# Side-chain swaps in an antibody Fv against a CPCC family protein

The target is a CPCC family cysteine-rich protein from Bacillales.

Target sequence: MQREKCPCCGFPTLDERGGYDICELCNWEDDGQDDLYADEVWGGPNGDYSLTEARRNFNKHLIMYRDNINILSQTDKKLKPKRS

Starting Fv, numbered sequentially along each chain: VH: EVQLQESGPSLVKPSQTLSLTCSVTGDSVSSRQWSWIRKFPGNKLEYMGYIDYIGDTLYHPSLKSRISITRDTSKNQYYLQLNSVTTEDTATYYCARTYGPYWGQGTSVTVSS VL: DIVLTQSPATLSVTPGDSVSLSCRASQSVNRALHWYQQKSHESPRLLIKYIDLLMSGIPSRFSGSGSGTDFTLSINSVETEDFGMYFCQQSVSDLFTFGGGTKLEIK

Structure prediction before any mutation:
């Protein structure tokens, strides 16, 4: 089955767009955002990150998060931080 | 096509455990986040909790002492257990893929002696 | 918990009327505010996700608007199949909550 490209990192890591898959490379959880809404913070599973910021962070250090985010379980499976 | 179906008893006695099964077809239980929601008489909806793609759970605080959500990925099912039920747990119970749009048909559960 | 307060509790209208249903959040939910319809003896049906994104198969007479804490579901020219319950739901927090609902009924 051909995989879809993650809107954050551009790699084919998703089963479908907008299906809430978590990209294994950048940890973006795909709620269906794309270029049109990229500058907006949607506040869903990606917290206070916009897609534009997530893309910039990935280009900078290969993950959607800001530098100070501690990524647990990098050797197993990347986990989304719980949202309070 | 993603489909969910609830199954379990329609009548449970007070103080017993309510156990429900959600059977999923068209998607993998291990690849998504899955929820239980209930609707009370009087049309109030309560989000009970979820199990995520790695098996971690989150529960509504009012239920935390007596709720358990589990899964069996080999059967492509996930489950609800609610301990020590009272008549206030009488509701229609739904399983759903978290964030929608896929919901089961719902199963009516009455807690009565 | 994020409390969602819907008003009015009941809205009685004649088919062809246009209506607006209110949902107010106790704190900001960003764009993570969604609308469901539930008719008698049916599962909830997702109408609109993320304030204003209409789900596939939902008639264009439904629309959503708002931001932050104040949100509106609008139905332009209510049809007989639109009567039922309407709920808002937030997903900004992992503890998802629903509003108390608005009943749309025939006058």
């Amino acid at each position: 089955m051909q995989r879809e490209k993650c809107p954050c990192c551009g790699f084919p890591t998703l089963d479908e767009r907008g299906g809430y898959d978590i990209c294994e490379l950048c940890n973006w959880e795909d709620d269906g955002q794309d270029d049109l809404y990229a500058d907006e913070v949607w506040g869903g599973p990606n917290g206070d990150y916009s897609l534009t910021e997530a893309r910039r962070n990935f280009n900078k250090h290969l993950i959607m998060y800001r530098d100070n985010i501690n990524i647990l379980s990098q050797t197993d499976k990347k986990l989304k931080p719980k949202r309070s | 096509e993603v489909q969910l179906q609830e199954s379990g008893p329609s009548l449970v006695k007070p103080s017993q455990t309510l156990s429900l099964t959600c059977s999923v077809t068209g998607d993998s239980v291990s690849s998504r986040q899955w929820s239980w929601i209930r609707k009370f008489p009087g049309n109030k909806l309560e989000y009970m909790g979820y199990i995520d793609y790695i098996g971690d759970t989150l529960y509504h605080p009012s239920l935390k002492s007596r709720i358990s959500i589990t899964r069996d990925t080999s059967k492509n099912q996930y489950y609800l257990q609610l301990n020590s039920v009272t008549t206030e747990d009488t509701a229609t119970y739904y399983c759903a893929r978290t964030y929608g749009p896929y919901w089961g048909q719902g199963t009516s559960v009455t807690v009565s002696s | 918990d994020i409390v969602l307060t819907q008003s009015p509790a009941t809205l009685s209208v004649t088919p062809g009327d246009s209506v607006s249903l209110s949902c107010r959040a106790s704190q900001s939910v960003n764009r993570a505010l969604h609308w469901y319809q539930q008719k008698s003896h049916e599962s909830p049906r997702l109408l609109i996700k993320y304030i204003d994104l209409l789900m596939s198969g939902i008639p264009s007479r439904f629309s959503g608007s708002g931001s932050g804490t104040d949100f509106t579901l609008s139905i332009n020219s209510v049809e007989t199949e639109d009567f039922g319950m309407y709920f808002c739901q937030q997903s900004v927090s992992d503890l998802f909550t629903f509003g108390g609902g608005t009943k749309l009924e025939i006058k």

Every structure and binding effect described here is a computational prediction, not a measurement.

## VL p.Val29Trp

Problem: VL Val29, in CDR-L1, only grazes the target's Trp42. Is p.Val29Trp predicted to strengthen or weaken the complex?

Solution: Weaken it, so the starting Fv remains the working design. The variant has no reliable pose. Perhaps the loop cannot accommodate so large a ring.

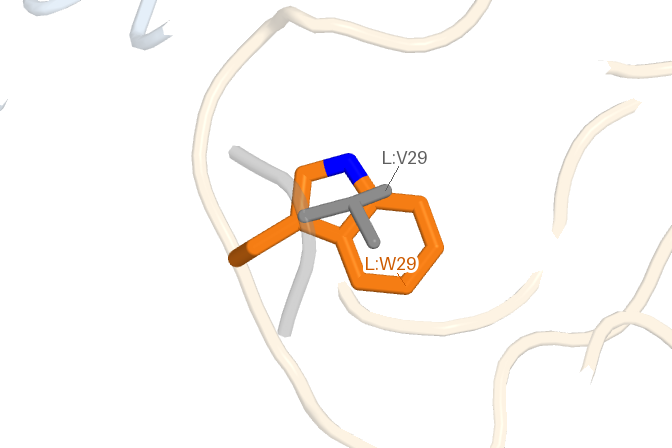
VL p.Val29Trp, with no target residue near enough to draw; close-ups show old side chains in gray, new ones in orange and the target in blue. In every panel, a dashed line is a polar contact in that particular model; the text goes by what most predictions agree on, which may be fewer bonds.

## VH p.Gln33Glu

Problem: VH Gln33, in CDR-H1, has no lasting contact with the target. Does p.Gln33Glu leave predicted binding intact?

Solution: No, it impairs it. The new carboxylate lies near the target's Glu29, and the like charges probably repel. VH Tyr53 and Ile54 also lose packing on the target's tail.

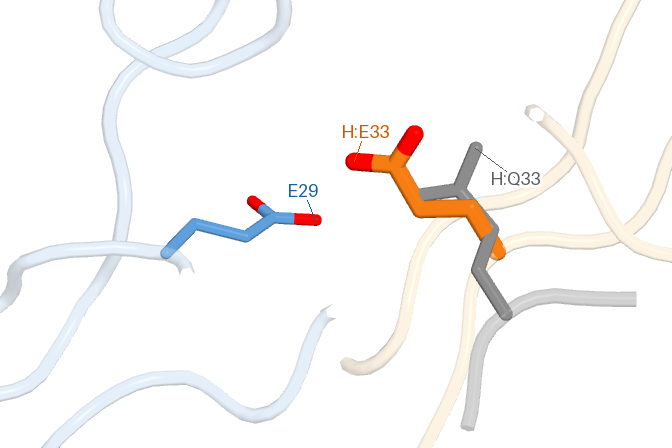
VH p.Gln33Glu beside target Glu29.

## VH p.Tyr53Gln / VL p.Ala32Phe / VL p.Asp94Tyr

Problem: VH Tyr53 rests against target Ile22 and Lys77. VL Ala32 shares a backbone hydrogen bond with target Trp42, while VL Asp94 holds target Arg83 through hydrogen bonds, packing and a salt bridge. Could you say whether these swaps together are favourable for predicted binding?

Solution: No, unfavourable. The pose moves: Gln53 keeps only Lys77, Phe32 trades the backbone bond for packing, and Tyr94 lets go of Arg83. Aromatic bulk seems a poor substitute for those polar links, though no swap can be blamed alone.

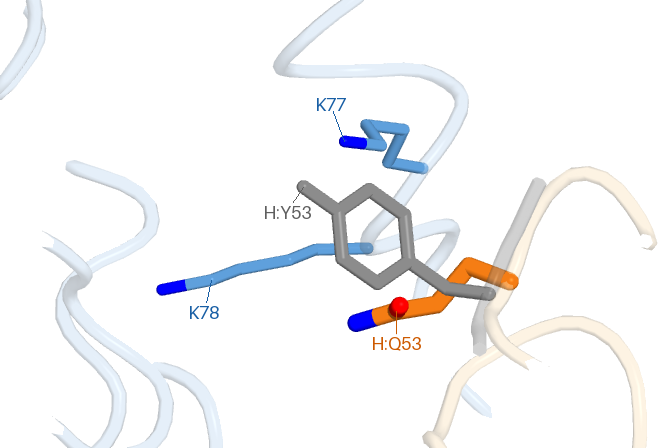
VH p.Tyr53Gln near target Lys77 and Lys78, with the old binder laid onto the new pose.

## VL p.Leu53Val / p.Ser91Ala / p.Phe96Leu

Problem: VL Leu53 lies against target Tyr37 and Trp42. In CDR-L3, Ser91 hydrogen-bonds through its backbone to target Arg83, which VL Phe96 brushes. Before these swaps go on the order sheet, are they expected to hurt binding?

Solution: Yes, predicted binding suffers. Val53 and Leu96 make no steady contact, and Ala91 bonds to the backbone of target Gly44 instead. The shorter side chains may simply fail to reach.

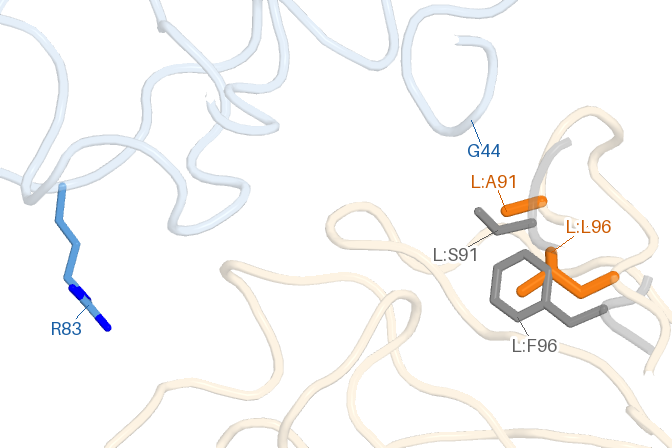
VL p.Ser91Ala / p.Phe96Leu with target Gly44 and Arg83.

## VL p.Ser93Asp

Problem: VL Ser93 hydrogen-bonds to the backbone of target Ser84. Is p.Ser93Asp expected to enhance or reduce affinity?

Solution: It is expected to reduce it. Asp93 merely skims target Arg83, and neighbouring VL Asp94 loses its backbone-to-backbone bond there. The added charge finds no salt bridge and may unsettle the loop.

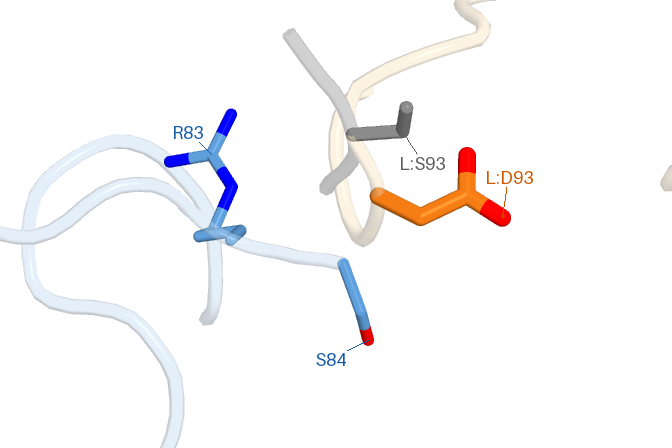
VL p.Ser93Asp with target Arg83 and Ser84.

## VL p.Val29Phe / p.Asp94Trp

Problem: VL Val29 sits at the edge of target Trp42, and VL Asp94 pairs with target Arg83. How does p.Val29Phe / p.Asp94Trp alter modelled recognition?

Solution: Recognition worsens, and no dependable pose emerges. Crowding at 29 and the missing charge at 94 are both plausible causes.

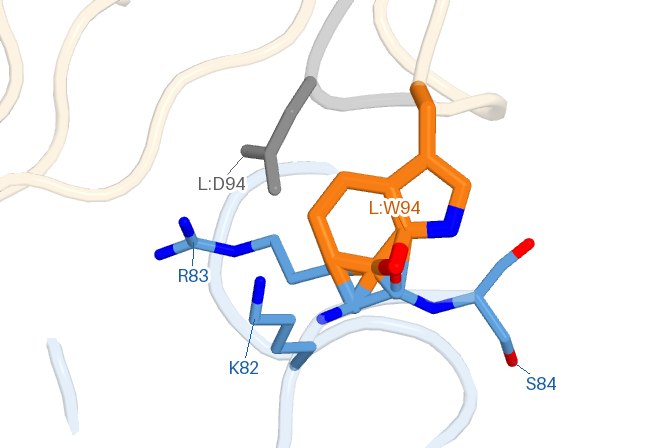
VL p.Asp94Trp with target Lys82, Arg83 and Ser84.

## VL p.Lys49Arg / p.Leu54Ser / p.Ser91Asp

Problem: VL framework residue Lys49 just reaches target Asp31, VL Leu54 has no steady partner, and VL Ser91 bonds through its backbone to target Arg83. Are these swaps predicted to strengthen or weaken the complex?

Solution: Strengthen it, and all three enter the working design. Arg49 hydrogen-bonds to the backbone of Asp31, Ser54 stays out of contact, and VL Asp91 and Val92 bond to the backbone of target Gly44. Arginine's longer reach may help, but its share is not isolated. The Gly44 bond alone is an unlikely explanation, since Ala91 makes it too.

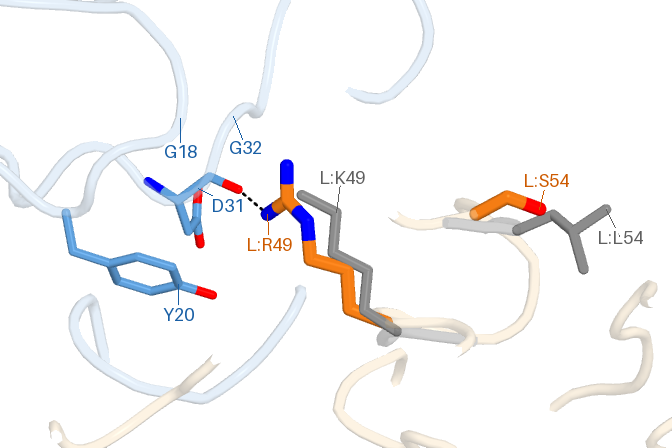
VL p.Lys49Arg / p.Leu54Ser with target Gly18, Tyr20, Asp31 and Gly32.

## VH p.Arg32His

Problem: VH Arg32, in CDR-H1, packs and forms a salt bridge with Asp21 on a target strand. Does p.Arg32His leave predicted binding intact?

Solution: Yes, and it improves it, so His32 joins the working design. It hydrogen-bonds to target Asp21 and the Gly19 backbone, and leans on Tyr20. Elsewhere, VH Asp52 gains a salt bridge to target Lys82. A compact polar ring may fit this strand better than a long charged chain.

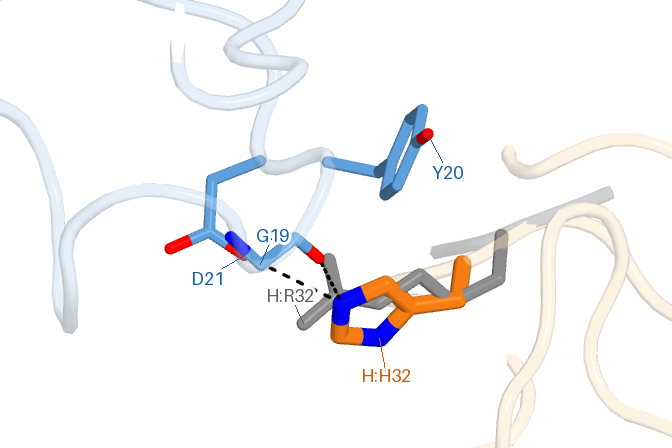
VH p.Arg32His with target Gly19, Tyr20 and Asp21.

## VL p.Arg31Met / p.Ser93Phe

Problem: VL Arg31 lies across target Tyr37, Glu40 and Trp42, with a salt bridge to Glu40 and a backbone bond to Trp42. VL Ser93 now only brushes target Arg83 and Ser84. Would you call these swaps favourable for predicted binding?

Solution: No, strongly unfavourable. Met31 retains only packing on Trp42, Phe93 meets target Gly47 and Asp48, and VL Asp94 loses its salt bridge. Hydrophobic contact apparently cannot repay the lost charge pairs.

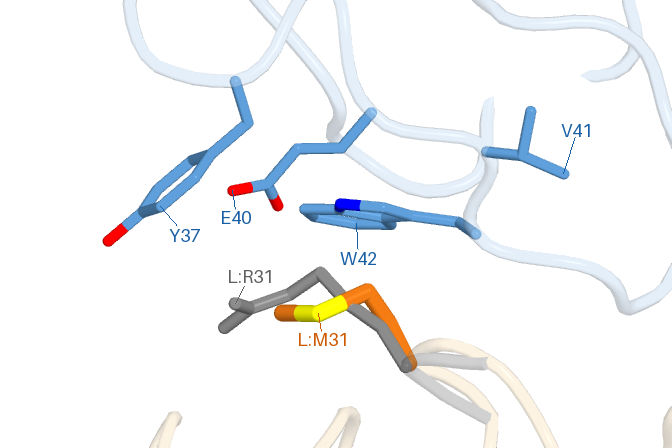
VL p.Arg31Met with target Tyr37, Glu40, Val41 and Trp42.

## VH p.Tyr53Phe / VL p.Ser93Tyr

Problem: VH Tyr53, in CDR-H2, now nestles against target Ile22, Lys78 and Lys80, while VL Ser93 skims Arg83 and Ser84. Before we order this pair of swaps, is it expected to hurt binding?

Solution: Yes, predicted binding suffers badly. The pose changes, with Phe53 on Ile22 and Lys77 and Tyr93 touching nothing consistently. VH Asp52 and Tyr99 lose their links to target Lys82 and Arg83. The missing hydroxyl at 53 or the bulk at 93 could be responsible.

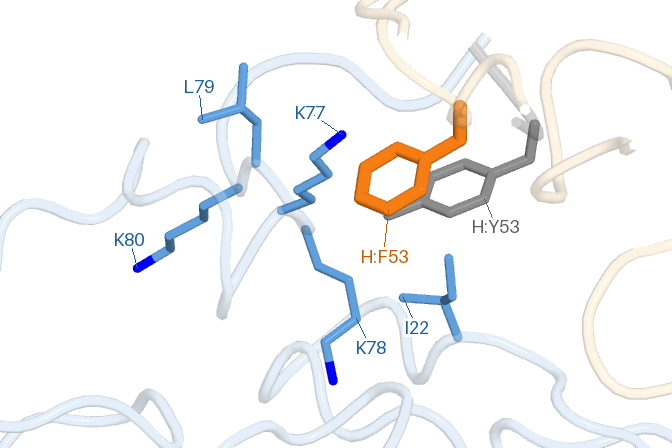
VH p.Tyr53Phe with target Ile22 and Lys77 through Lys80.

## VL p.Val92Thr

Problem: VL Val92, in CDR-L3, sits against target Gly43. Is p.Val92Thr expected to enhance or reduce affinity?

Solution: It is expected to reduce it. Thr92 only grazes target Gly43, Gly44 and Arg83, while VL Asp94 loses its Lys82 packing and its backbone-to-backbone bond with Arg83. These small shifts do not establish a cause.

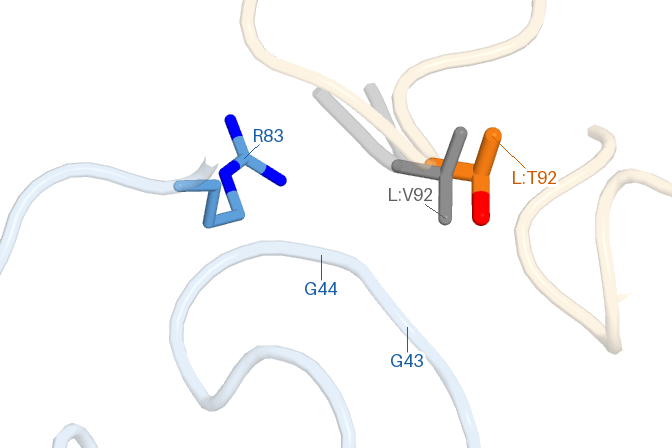
VL p.Val92Thr with target Gly43, Gly44 and Arg83.

## VH p.Thr57Ala / VL p.Asn30Ser / VL p.Arg31Phe

Problem: VH Thr57 lightly touches target Lys82, and VL Asn30 borders target Val41 through Gly43. VL Arg31 grips target Tyr37, Glu40 and Trp42. How do these swaps alter modelled recognition?

Solution: Recognition worsens sharply, leaving no trustworthy pose. Losing Arg31 is the natural suspect, as in the methionine variant, but neither tests it alone.

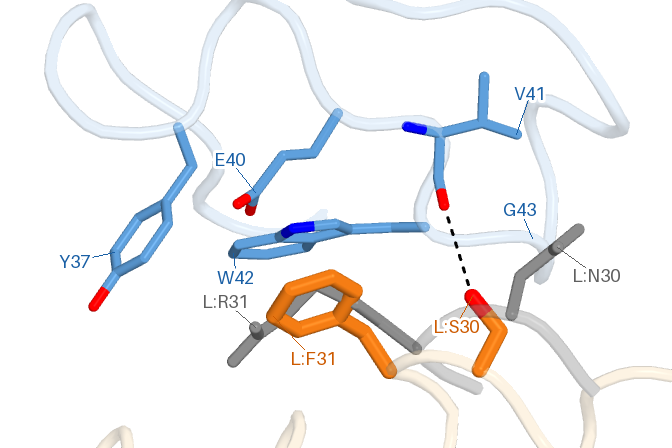
VL p.Arg31Phe / p.Asn30Ser with target Tyr37 and Glu40 through Gly43.

## VH p.Ile54Thr / VH p.Leu58Phe / VL p.Asp94Asn

Problem: VH Ile54 brushes target Lys78 and Leu79, and VH Leu58 brushes Lys82. VL Asp94 packs against target Lys82 and Arg83, and holds the latter by hydrogen bonds and a salt bridge. Are these swaps predicted to strengthen or weaken the complex?

Solution: Weaken it. Thr54 meets target Lys77, and Phe58 finds no partner. Asn94 keeps packing and a hydrogen bond to Arg83, but a neutral amide cannot form the salt bridge, which may account for part of the loss.

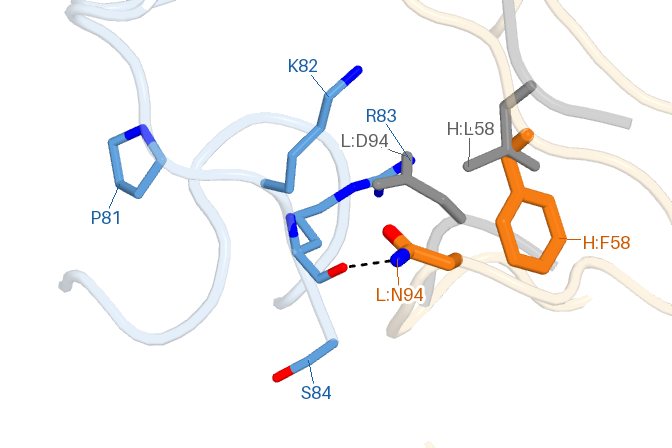
VL p.Asp94Asn / VH p.Leu58Phe with target Pro81 through Ser84.

## VL p.Asn30Asp

Problem: VL Asn30 makes only glancing contact with target Val41, Trp42 and Gly43. Does p.Asn30Asp leave predicted binding intact?

Solution: No, it severely impairs it. Asp30 has no steady contact, the binder repositions, and VH His32 loses its bonds to target Gly19 and Asp21. Negative charge may be unwelcome near the loop carrying target Glu40, although no direct repulsion is seen.

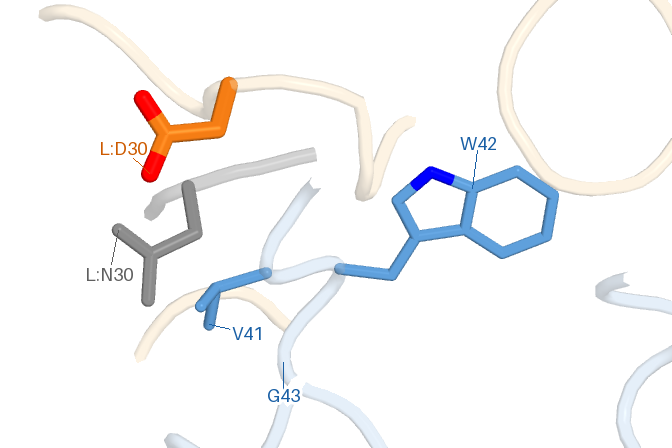
VL p.Asn30Asp with target Val41, Trp42 and Gly43.

## VL p.Val92Asn

Problem: VL Val92 rests on target Gly43. Could you say whether p.Val92Asn is favourable for predicted binding?

Solution: It is about neutral, and the working design keeps valine. Like threonine, Asn92 skims target Gly43, Gly44 and Arg83, and VL Asp94 loses the same backbone bond. The contacts do not explain why the two swaps fare differently.

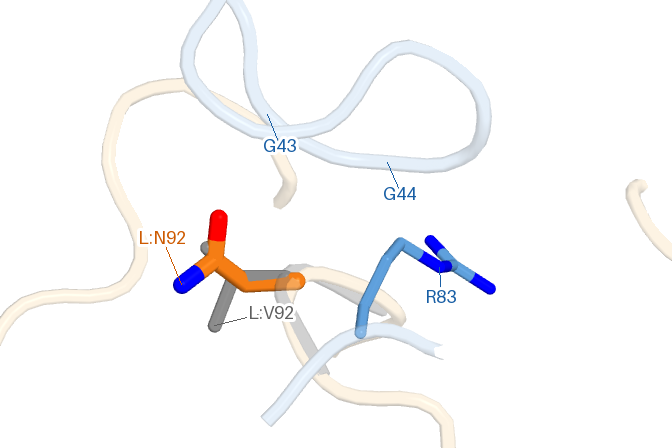
VL p.Val92Asn with target Gly43, Gly44 and Arg83.

## VH p.Arg97Gly / VL p.Asp91Gly

Problem: VH Arg97, in CDR-H3, just touches target Gly19, and VL Asp91 bonds through its backbone to target Arg83. Before ordering these two glycines, should we expect them to hurt binding?

Solution: Yes, predicted binding suffers greatly, and no credible pose remains. Glycine frees the backbone, so either loop may lose the shape that presents its contacts.

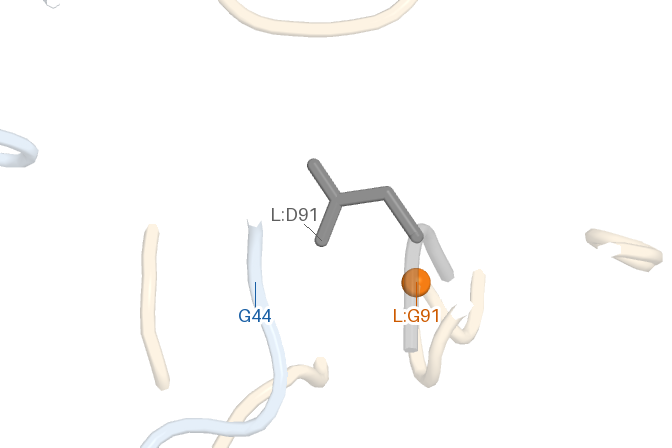
VL p.Asp91Gly beside target Gly44.

## VH p.Pro101Met / VL p.Leu53Gln

Problem: VH Pro101, in CDR-H3, has no regular contact, while VL Leu53, in CDR-L2, covers target Tyr37 and Trp42. Are these swaps expected to enhance or reduce affinity?

Solution: They are expected to enhance it, and both enter the working design. Met101 settles onto target Gly19 and Tyr20, and Gln53 keeps the Trp42 packing that valine lacks. VL Arg49 redirects its hydrogen bond to the target's Gly18 backbone, and VL Tyr50 gains one to Asp31. Methionine plausibly fills unused space, though the swaps are not tested apart.

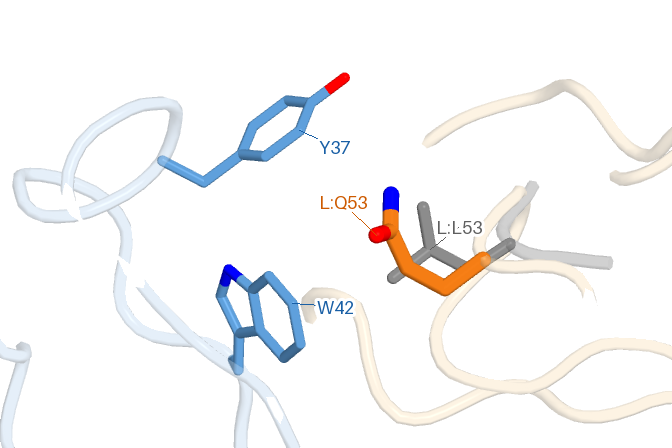
VL p.Leu53Gln with target Tyr37 and Trp42.

## What this target wants from a binder

The best design carries VH p.Arg32His / p.Pro101Met and VL p.Lys49Arg / p.Leu53Gln / p.Leu54Ser / p.Ser91Asp. It is predicted to bind far better than the starting Fv, with a confidently modelled interface.

Final sequences: VH: EVQLQESGPSLVKPSQTLSLTCSVTGDSVSSHQWSWIRKFPGNKLEYMGYIDYIGDTLYHPSLKSRISITRDTSKNQYYLQLNSVTTEDTATYYCARTYGMYWGQGTSVTVSS VL: DIVLTQSPATLSVTPGDSVSLSCRASQSVNRALHWYQQKSHESPRLLIRYIDQSMSGIPSRFSGSGSGTDFTLSINSVETEDFGMYFCQQDVSDLFTFGGGTKLEIK

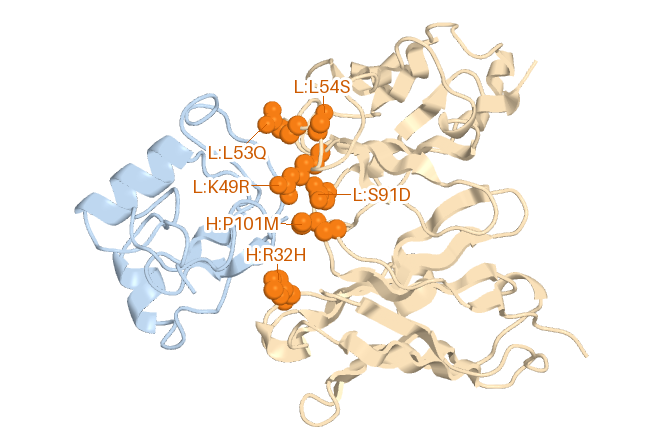
The final complex, with the target in pale blue, the binder in pale orange and the side chains that differ from the start as orange spheres.

Along the target's Gly18 to Asp21 stretch, the predictions favour a compact hydrogen-bonding ring at VH 32, packing from VH Tyr99 and Met101, and long hydrogen-bond donors at VH Arg97 and VL Arg49. Only the histidine's benefit is shown by a single swap.

Around target Trp42, they favour VL Arg31 pairing with Glu40, a small VL Ala32 bonding through its backbone, and VL Tyr50 and Gln53 reaching the ring. On the target's basic tail, they favour acidic VL Asp94 at Arg83, supported by VL Asp91 and Phe96. VH Tyr53 packs on target Ile22 and hydrogen-bonds to the backbone of Lys78 through Lys80.

The predictions disfavour new acids at VH 33, VL 30 and VL 93, tryptophan at VL 29 and threonine at VL 92. On the weaker evidence of combined swaps, they also disfavour removing the charge at VL 31 or 94, aromatics at VL 93, and glycines at VH 97 and VL 91.